Designing an antibody against small, acid-soluble spore protein I

The binder covers a mostly helical face of small, acid-soluble spore protein I from Paenibacillaceae, where hydrophobic side chains lie among acidic and basic ones. The target sequence may represent just one domain. All structures and binding changes come from a computer model's assessment of predicted interfaces, and none is measured.

Target: MNTIDLRQAIITRVKDKSNEELTDIIQDSIGSDERALPGLGVLFEMIWQDSSASDQSRMVNSLHQHLHTDSGAPESGLGHS

Starting antibody Fv: VH: QVQLQESGPGLVAPSQSLSITCTVSGFPRRLSLLNWVRQPPGKGLEWLGMIYGSGSTNYNSALKSRLSISKDNSKSQVFLKMNSLHTDDTARYYCARDSFLTGMYWGQGTTVTVSS VL: DIVLTQSPASLSASVGETVTITCRASGNVYADLAWYQQKQGKSPQLLVYYAEILDDGVPSRFSGSGSGTQYSLKINSLQPDDFGSYYCQHEGGSYTTFGGGTKLEIK

HC and LC mark the binder's heavy and light chains, and residues without either label belong to the target. Numbering runs sequentially along each chain and follows no antibody scheme. Each variant is compared with the parent, the best design up to that point.

1. Problem: What does HC G53L + HC S54A + LC Y49W do? HC Gly53 grazes Asp24 and Asp28, HC Ser54 meets Glu20 and hydrogen-bonds to Asp24, and LC Tyr49 rests on Arg35. Solution: Predicted binding is about the same, and the parent stays. HC Ala54 loses the bonds to Asp24, but HC Leu53 makes one through its backbone, and LC Trp49 still meets Arg35. Gains and losses may cancel.

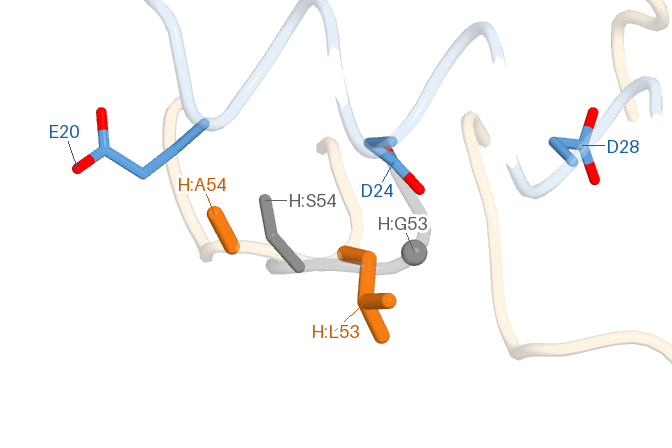
HC S54A and HC G53L near Glu20, Asp24 and Asp28, with old side chains gray, new ones orange and target residues blue. The close-ups each come from a single predicted structure, whose polar contacts are dashed; the text follows the consensus of the predictions, so the two can differ.

2. Problem: LC Ile53, in CDR-L2, lies against Met1. How does LC I53K fare? Solution: It is predicted to improve binding and is carried forward. The lysine keeps the Met1 contact, while HC Phe100 gains Ala36 and HC Tyr52 loses its hydrogen bond to Lys17. These small shifts do not clearly explain the gain.

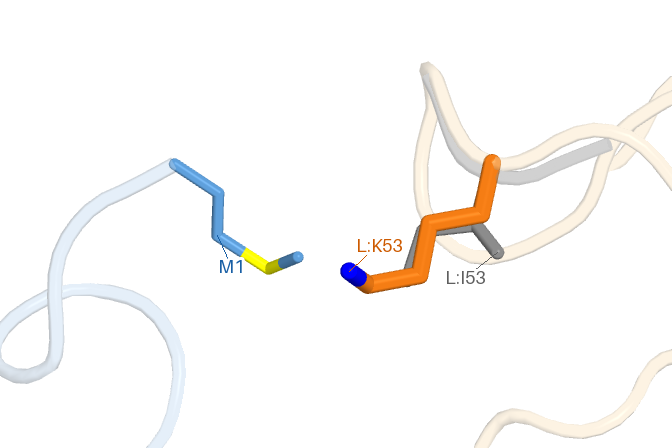
LC I53K beside Met1.

3. Problem: What follows from HC R30G + HC S32N + LC Y49E + LC E52F? HC Arg30 forms salt bridges with Asp24 and Asp28 and a hydrogen bond with Gln27. HC Ser32 touches Asp28, LC Tyr49 meets Arg35, and LC Glu52 brushes Met1. Solution: The set is predicted to destabilize the complex and is dropped. HC Asn32 bonds to the Asp24 backbone and LC Glu49 pairs with Arg35, but HC Gly30 and LC Phe52 make no lasting contact. Removing a positive charge from this acidic helix is a plausible cost.

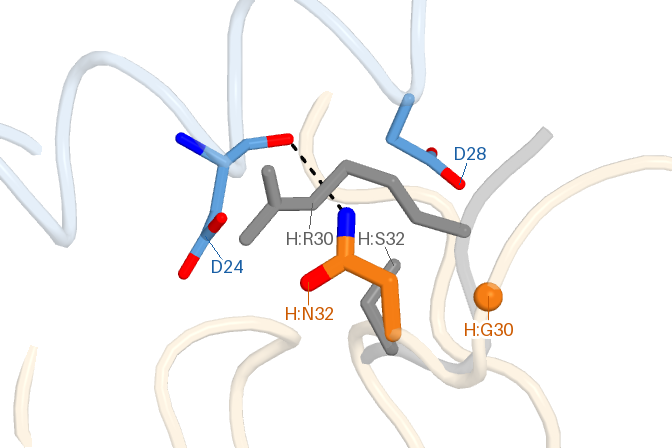
HC R30G and HC S32N near Asp24 and Asp28, with the old binder laid onto the new pose.

4. Problem: What is the effect of HC S99D + HC F100L + LC D32G? HC Ser99 skims the target's Ser32 and Ala36. HC Phe100, in CDR-H3, contacts Ile10, Arg13, Ile25, Ala36, Gly39 and Leu43, and LC Asp32 pairs with Arg13. Solution: Predicted binding is much weaker, so the parent remains. HC Asp99 hydrogen-bonds to the target's Ser29 and Ser32, but HC Leu100 reaches only Ile25, Gly39 and Leu40, and LC Gly32 cannot form a salt bridge. Reduced hydrophobic packing and the lost charge pair probably both matter.

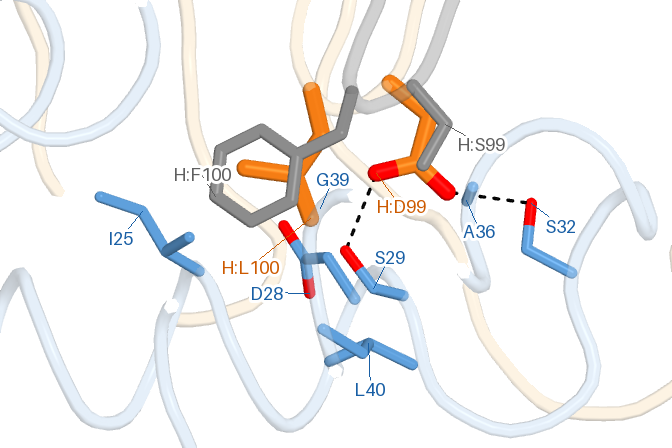
HC F100L and HC S99D near the target's Ile25, Ser29, Ser32, Gly39 and Leu40.

5. Problem: How does LC Y30T + LC D32Y + LC Y50G compare? LC Tyr30 covers Asp5, Gln8 and Ala9, and LC Asp32 pairs with Arg13. LC Tyr50 lies on Met1 and Leu6, bonding to the latter's backbone. Solution: The predicted effect is strongly negative, and the variant is discarded. LC Tyr32 sits against Ala9 and Arg13, while LC Thr30 and LC Gly50 hardly reach the target. One new ring apparently cannot replace two others and a salt bridge.

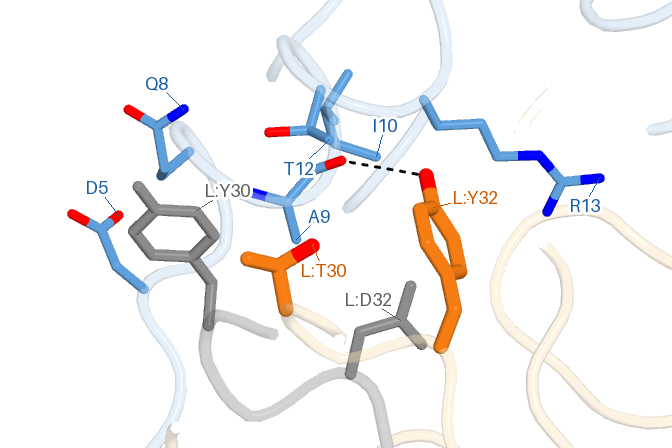
LC Y30T and LC D32Y near Asp5, Gln8, Ala9, Thr12 and Arg13.

6. Problem: HC Ser32 touches Asp28, HC Ser99 skims the target's Ser32 and Ala36, and HC Leu101 contacts Ile10 and Arg13. What does HC S32Y + HC S99P + HC L101F bring? Solution: It is predicted to impair binding and is not kept. HC Tyr32 stays on Asp28, HC Pro99 loses contact, and HC Phe101 adds Gly39. Neighboring HC Phe100 gives up Ile10 and Ala36. Proline may distort the loop, though no substitution is tested alone here.

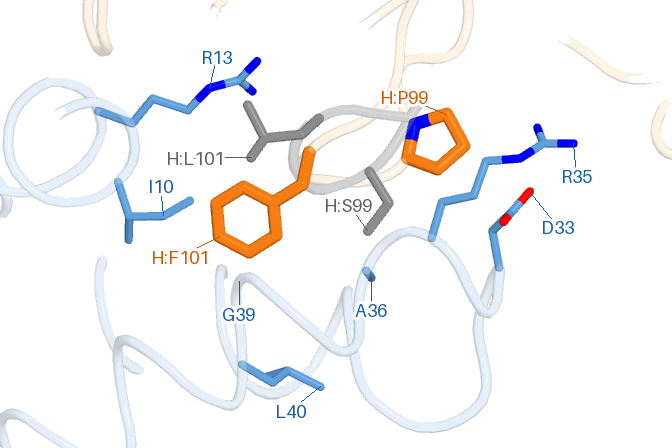
HC L101F and HC S99P near Ile10, Arg13, Ala36 and Gly39.

7. Problem: What happens with HC L33T + HC F100I + LC D32T? HC Leu33 rests on Asp28, HC Phe100 fills the hydrophobic patch around Ile10, Ile25 and Leu43, and LC Asp32 pairs with Arg13. Solution: The combination is predicted to be very harmful, and the parent stands. HC Thr33 hydrogen-bonds to Asp28, but HC Ile100 retains only Arg13 and Ile25. LC Thr32 touches Ala9, Thr12 and Arg13 without a salt bridge. As in variant 4, both packing and charge pairing seem to suffer.

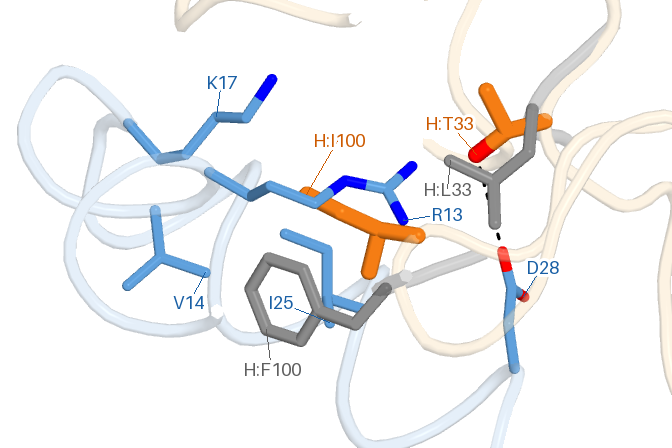
HC F100I and HC L33T near Arg13, Ile25 and Asp28, with the old binder laid onto the new pose.

8. Problem: Does HC L33P + LC E52G + LC S94D change anything? HC Leu33 rests on Asp28, while LC Glu52 and LC Ser94 only brush Met1 and Lys17, respectively. Solution: It is predicted to be harmless but no help, so the parent stays. HC Pro33 keeps Asp28, LC Gly52 loses contact, and LC Asp94 remains at the fringe of Lys17. Little seems to be at stake in these exchanges.

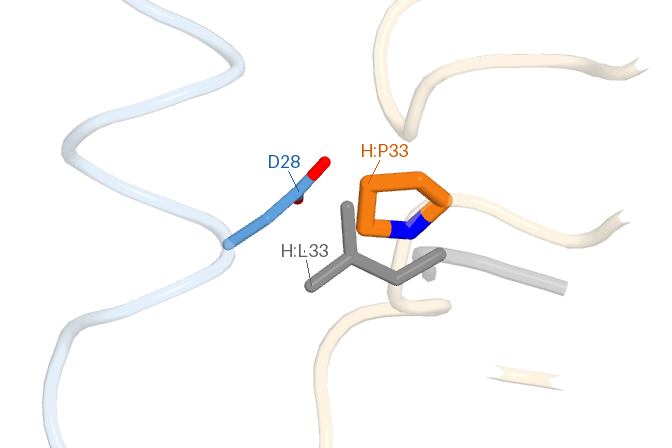
HC L33P beside Asp28.

9. Problem: How does HC S56I + LC Y50H + LC K53H + LC G92R perform? HC Ser56 grazes Glu20 and Asp24, and LC Gly92 grazes Thr12. LC Tyr50 contacts Met1 and Leu6, and LC Lys53 also meets Met1. Solution: Predicted binding is weaker, and the set is dropped. HC Ile56 settles on Glu20, but LC Arg92 and LC His50 make only glancing contacts and LC His53 no steady one. HC Phe100 also loses Ile10, Arg13 and Ala36. A looser hold near the target's N-terminus may contribute.

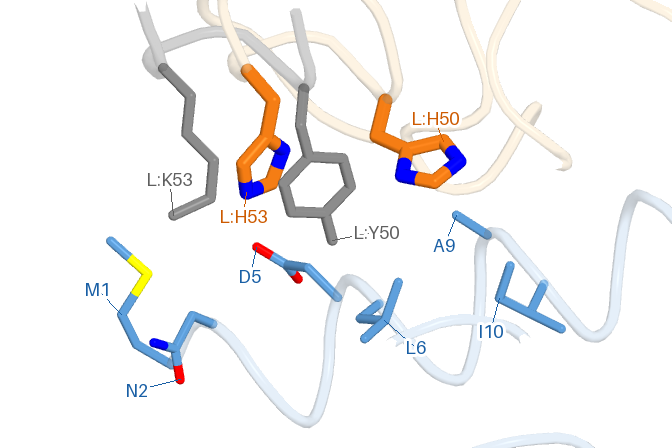
LC Y50H and LC K53H near Met1, Leu6 and Ala9.

10. Problem: LC Asp32, in CDR-L1, forms a salt bridge with Arg13. What does LC D32T do alone? Solution: It is predicted to destabilize the complex greatly and is not adopted. The neutral threonine contacts only Ala9. This single change suggests that, in the parent's pose, Arg13 needs the negative charge placed here.

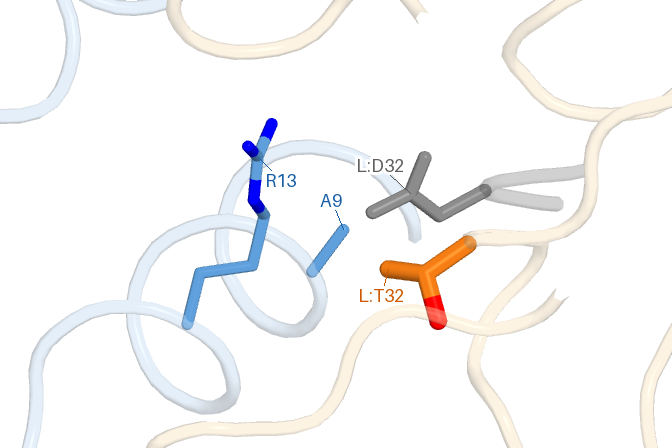
LC D32T near Ala9 and Arg13.

11. Problem: LC Glu52 makes only slight contact with Met1. What comes of LC E52V? Solution: The predicted effect is negative, so the glutamate stays. Valine brushes Met1 just as lightly, and HC Phe100 loses Arg13 and Ala36. The local contacts do not explain the result, especially as variant 8 tolerates glycine here.

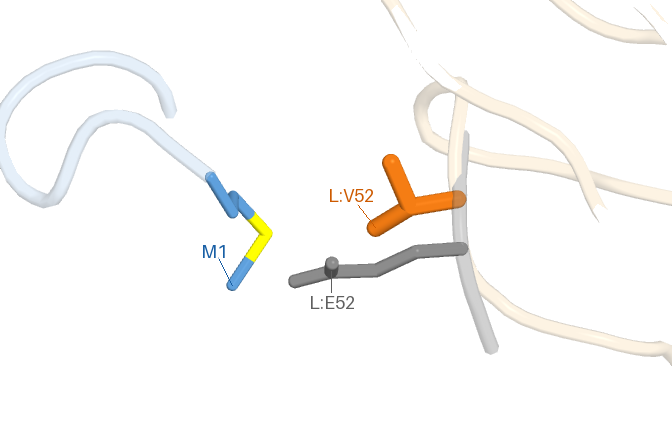
LC E52V beside Met1.

12. Problem: LC Glu91, in CDR-L3, lies against Arg13 and forms a salt bridge with it. How does LC E91Y fare? Solution: It is predicted to impair binding, and the parent is retained. The ring still contacts Arg13, but the charge pair is gone. In this parent, packing alone does not appear to make up for it.

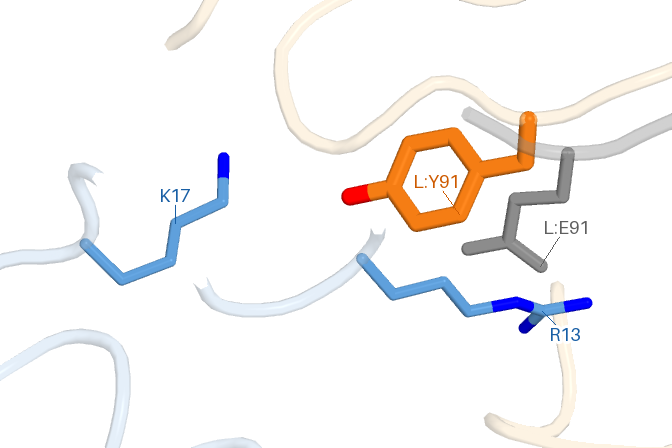
LC E91Y near Arg13 and Lys17.

13. Problem: What results from HC L101F + LC D32T + LC S94R? HC Leu101 contacts Ile10 and Arg13, LC Asp32 pairs with Arg13, and LC Ser94 brushes Lys17. Solution: The set is predicted to stabilize the complex and becomes the parent. The pose shifts, and HC Phe101 now contacts Ile10, Ile25, Ser29, Ala36, Gly39, Leu40 and Leu43. LC Thr32 meets Ala9, Thr12 and Arg13, and LC Arg94 bonds to the Asp16 backbone. The new packing may offset the lost salt bridge. Since LC D32T is predicted to be very harmful alone and HC L101F also appears in unfavorable variant 6, the gain seems to depend on the combination.

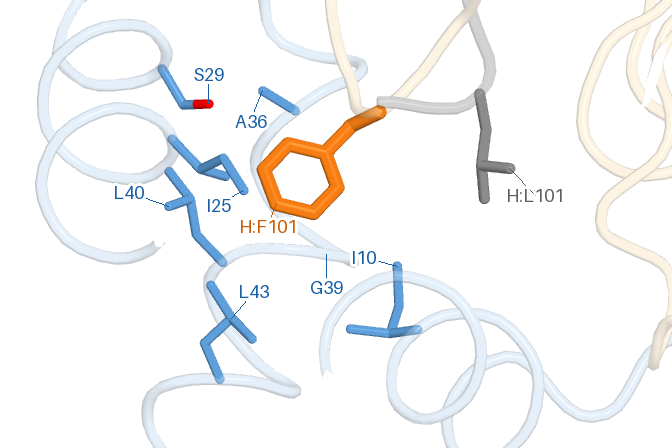
HC L101F among Ile10, Ile25, Ser29, Ala36, Gly39, Leu40 and Leu43.

14. Problem: What does HC Y52L + HC S56I + HC F100V do? HC Tyr52 hydrogen-bonds to Lys17 and touches Glu21 and Asp24, while HC Ser56 bonds to Glu21. HC Phe100 now lies against Arg13, Val14, Lys17 and Ile25. Solution: Predicted binding is far weaker, and the variant is set aside. HC Leu52 and HC Ile56 lose those hydrogen bonds, and HC Val100 no longer reaches Val14 or Lys17. Aliphatic side chains likely suit the charged rim poorly, and valine covers less than a ring.

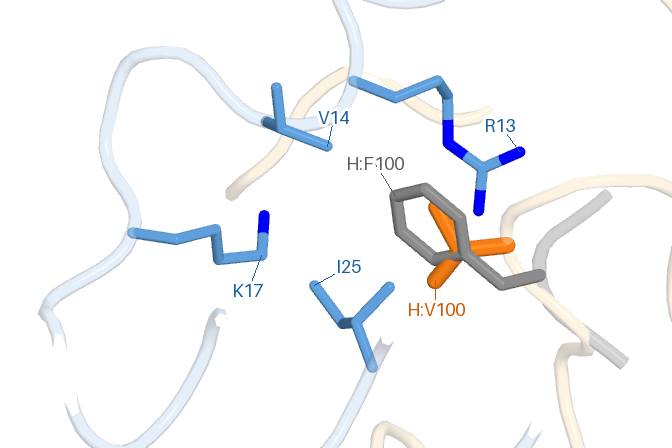
HC F100V near Arg13, Val14, Lys17 and Ile25.

15. Problem: How does HC N58D + LC D55E + LC E91L + LC G93S compare? HC Asn58 has no lasting target contact, and LC Asp55 pairs with Arg35. LC Glu91 pairs with Arg13 and Lys17, and the LC Gly93 backbone bonds to Lys17. Solution: The set is predicted to be helpful and is carried forward. HC Asp58 stays clear of the target, LC Glu55 keeps its salt bridge, and LC Leu91 only rests on Arg13. LC Ser93 adds hydrogen bonds to the Arg13 and Asp16 backbones. These bonds, and HC Asp98 pairing with Arg13, may make the acid at LC 91 dispensable here, though no substitution is isolated.

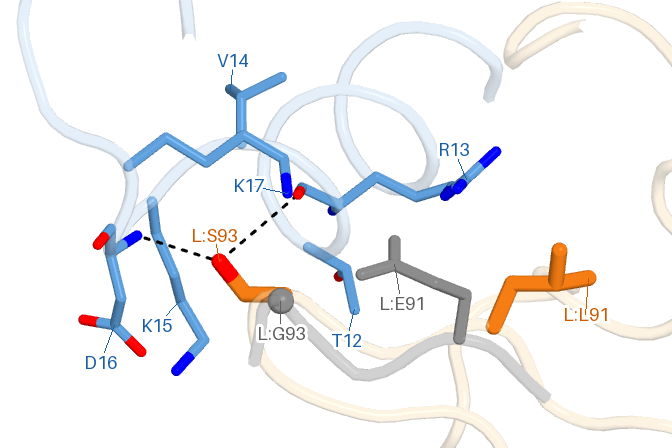
LC G93S and LC E91L near Arg13, Asp16 and Lys17.

16. Problem: LC Asp56 forms a salt bridge with Arg35. What is the effect of LC D56K? Solution: Predicted binding is essentially unchanged, and the parent stays. The lysine hardly touches Arg35. Neighboring LC Glu55 also pairs with that arginine, which may make a second acid unnecessary.

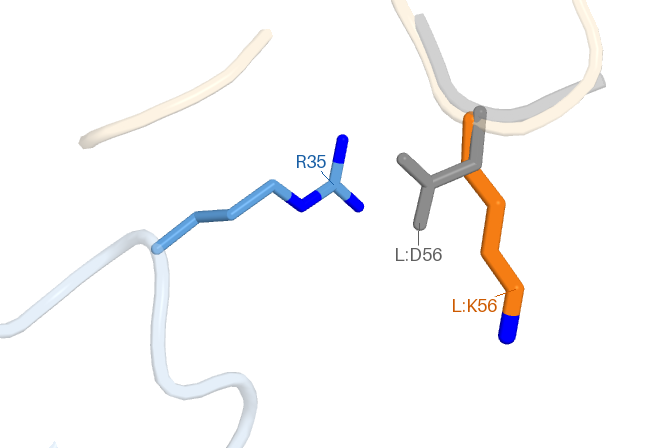
LC D56K beside Arg35.

17. Problem: HC Ser54, in CDR-H2, touches Glu20 and bonds to Asp24 through its backbone. What does HC S54K do? Solution: The predicted effect is neutral, so the serine remains. The lysine adds a salt bridge to Asp24 and a hydrogen bond to Gln27, but HC Arg30 loses its own bridge to Asp24. One positive partner appears simply to replace another.

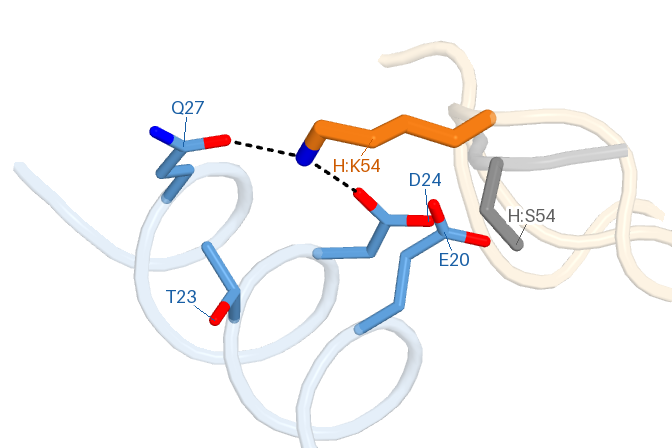
HC S54K near Glu20, Thr23, Asp24 and Gln27.

The best design is variant 15, which carries HC N58D + HC L101F + LC D32T + LC I53K + LC D55E + LC E91L + LC G93S + LC S94R. Its predicted binding is much stronger than that of the starting antibody, and its interface is modelled with confidence.

Final antibody Fv: VH: QVQLQESGPGLVAPSQSLSITCTVSGFPRRLSLLNWVRQPPGKGLEWLGMIYGSGSTDYNSALKSRLSISKDNSKSQVFLKMNSLHTDDTARYYCARDSFFTGMYWGQGTTVTVSS VL: DIVLTQSPASLSASVGETVTITCRASGNVYATLAWYQQKQGKSPQLLVYYAEKLEDGVPSRFSGSGSGTQYSLKINSLQPDDFGSYYCQHLGSRYTTFGGGTKLEIK

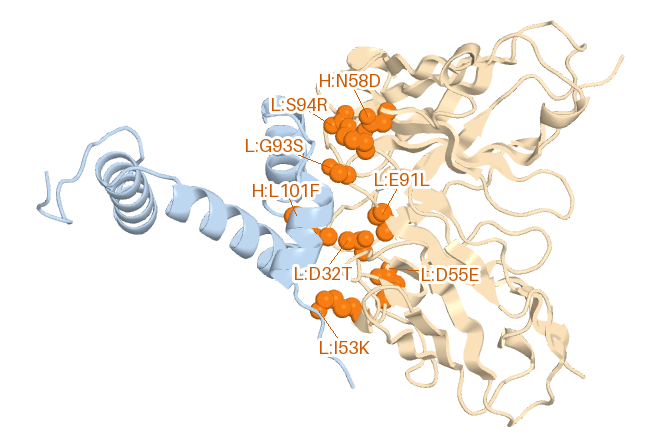
The whole final complex, with the target pale blue, the binder pale orange and side chains that differ from the start as orange spheres.

The predictions favor a core of two aromatic rings: HC Phe101 in the patch around Ile10, Ile25, Ala36, Gly39 and Leu40, and HC Phe100 against Arg13, Val14, Lys17 and Ile25. LC Tyr30 and LC Tyr50 extend the coverage along the target's first helix.

Around this core, they favor complementary charges and hydrogen bonds. Arg13 takes an acid, HC Asp98 in the final pose, and Arg35 takes acids at LC 55 and 56, where one may suffice. The acidic helix pairs Asp24 with HC Arg30, Asp28 with HC Arg97, and Glu21 with LC Arg94 and the hydroxyl of HC Ser56. HC Tyr52 bonds to Lys17, and LC Ser93 to the backbone around Asp16.

The predictions argue against shrinking HC Phe100 or the two LC tyrosines, or stripping polar groups from HC 30, 52 and 56, although these changes are only tested in combinations. They also disfavor removing an acid from Arg13 unless new packing or hydrogen bonds compensate.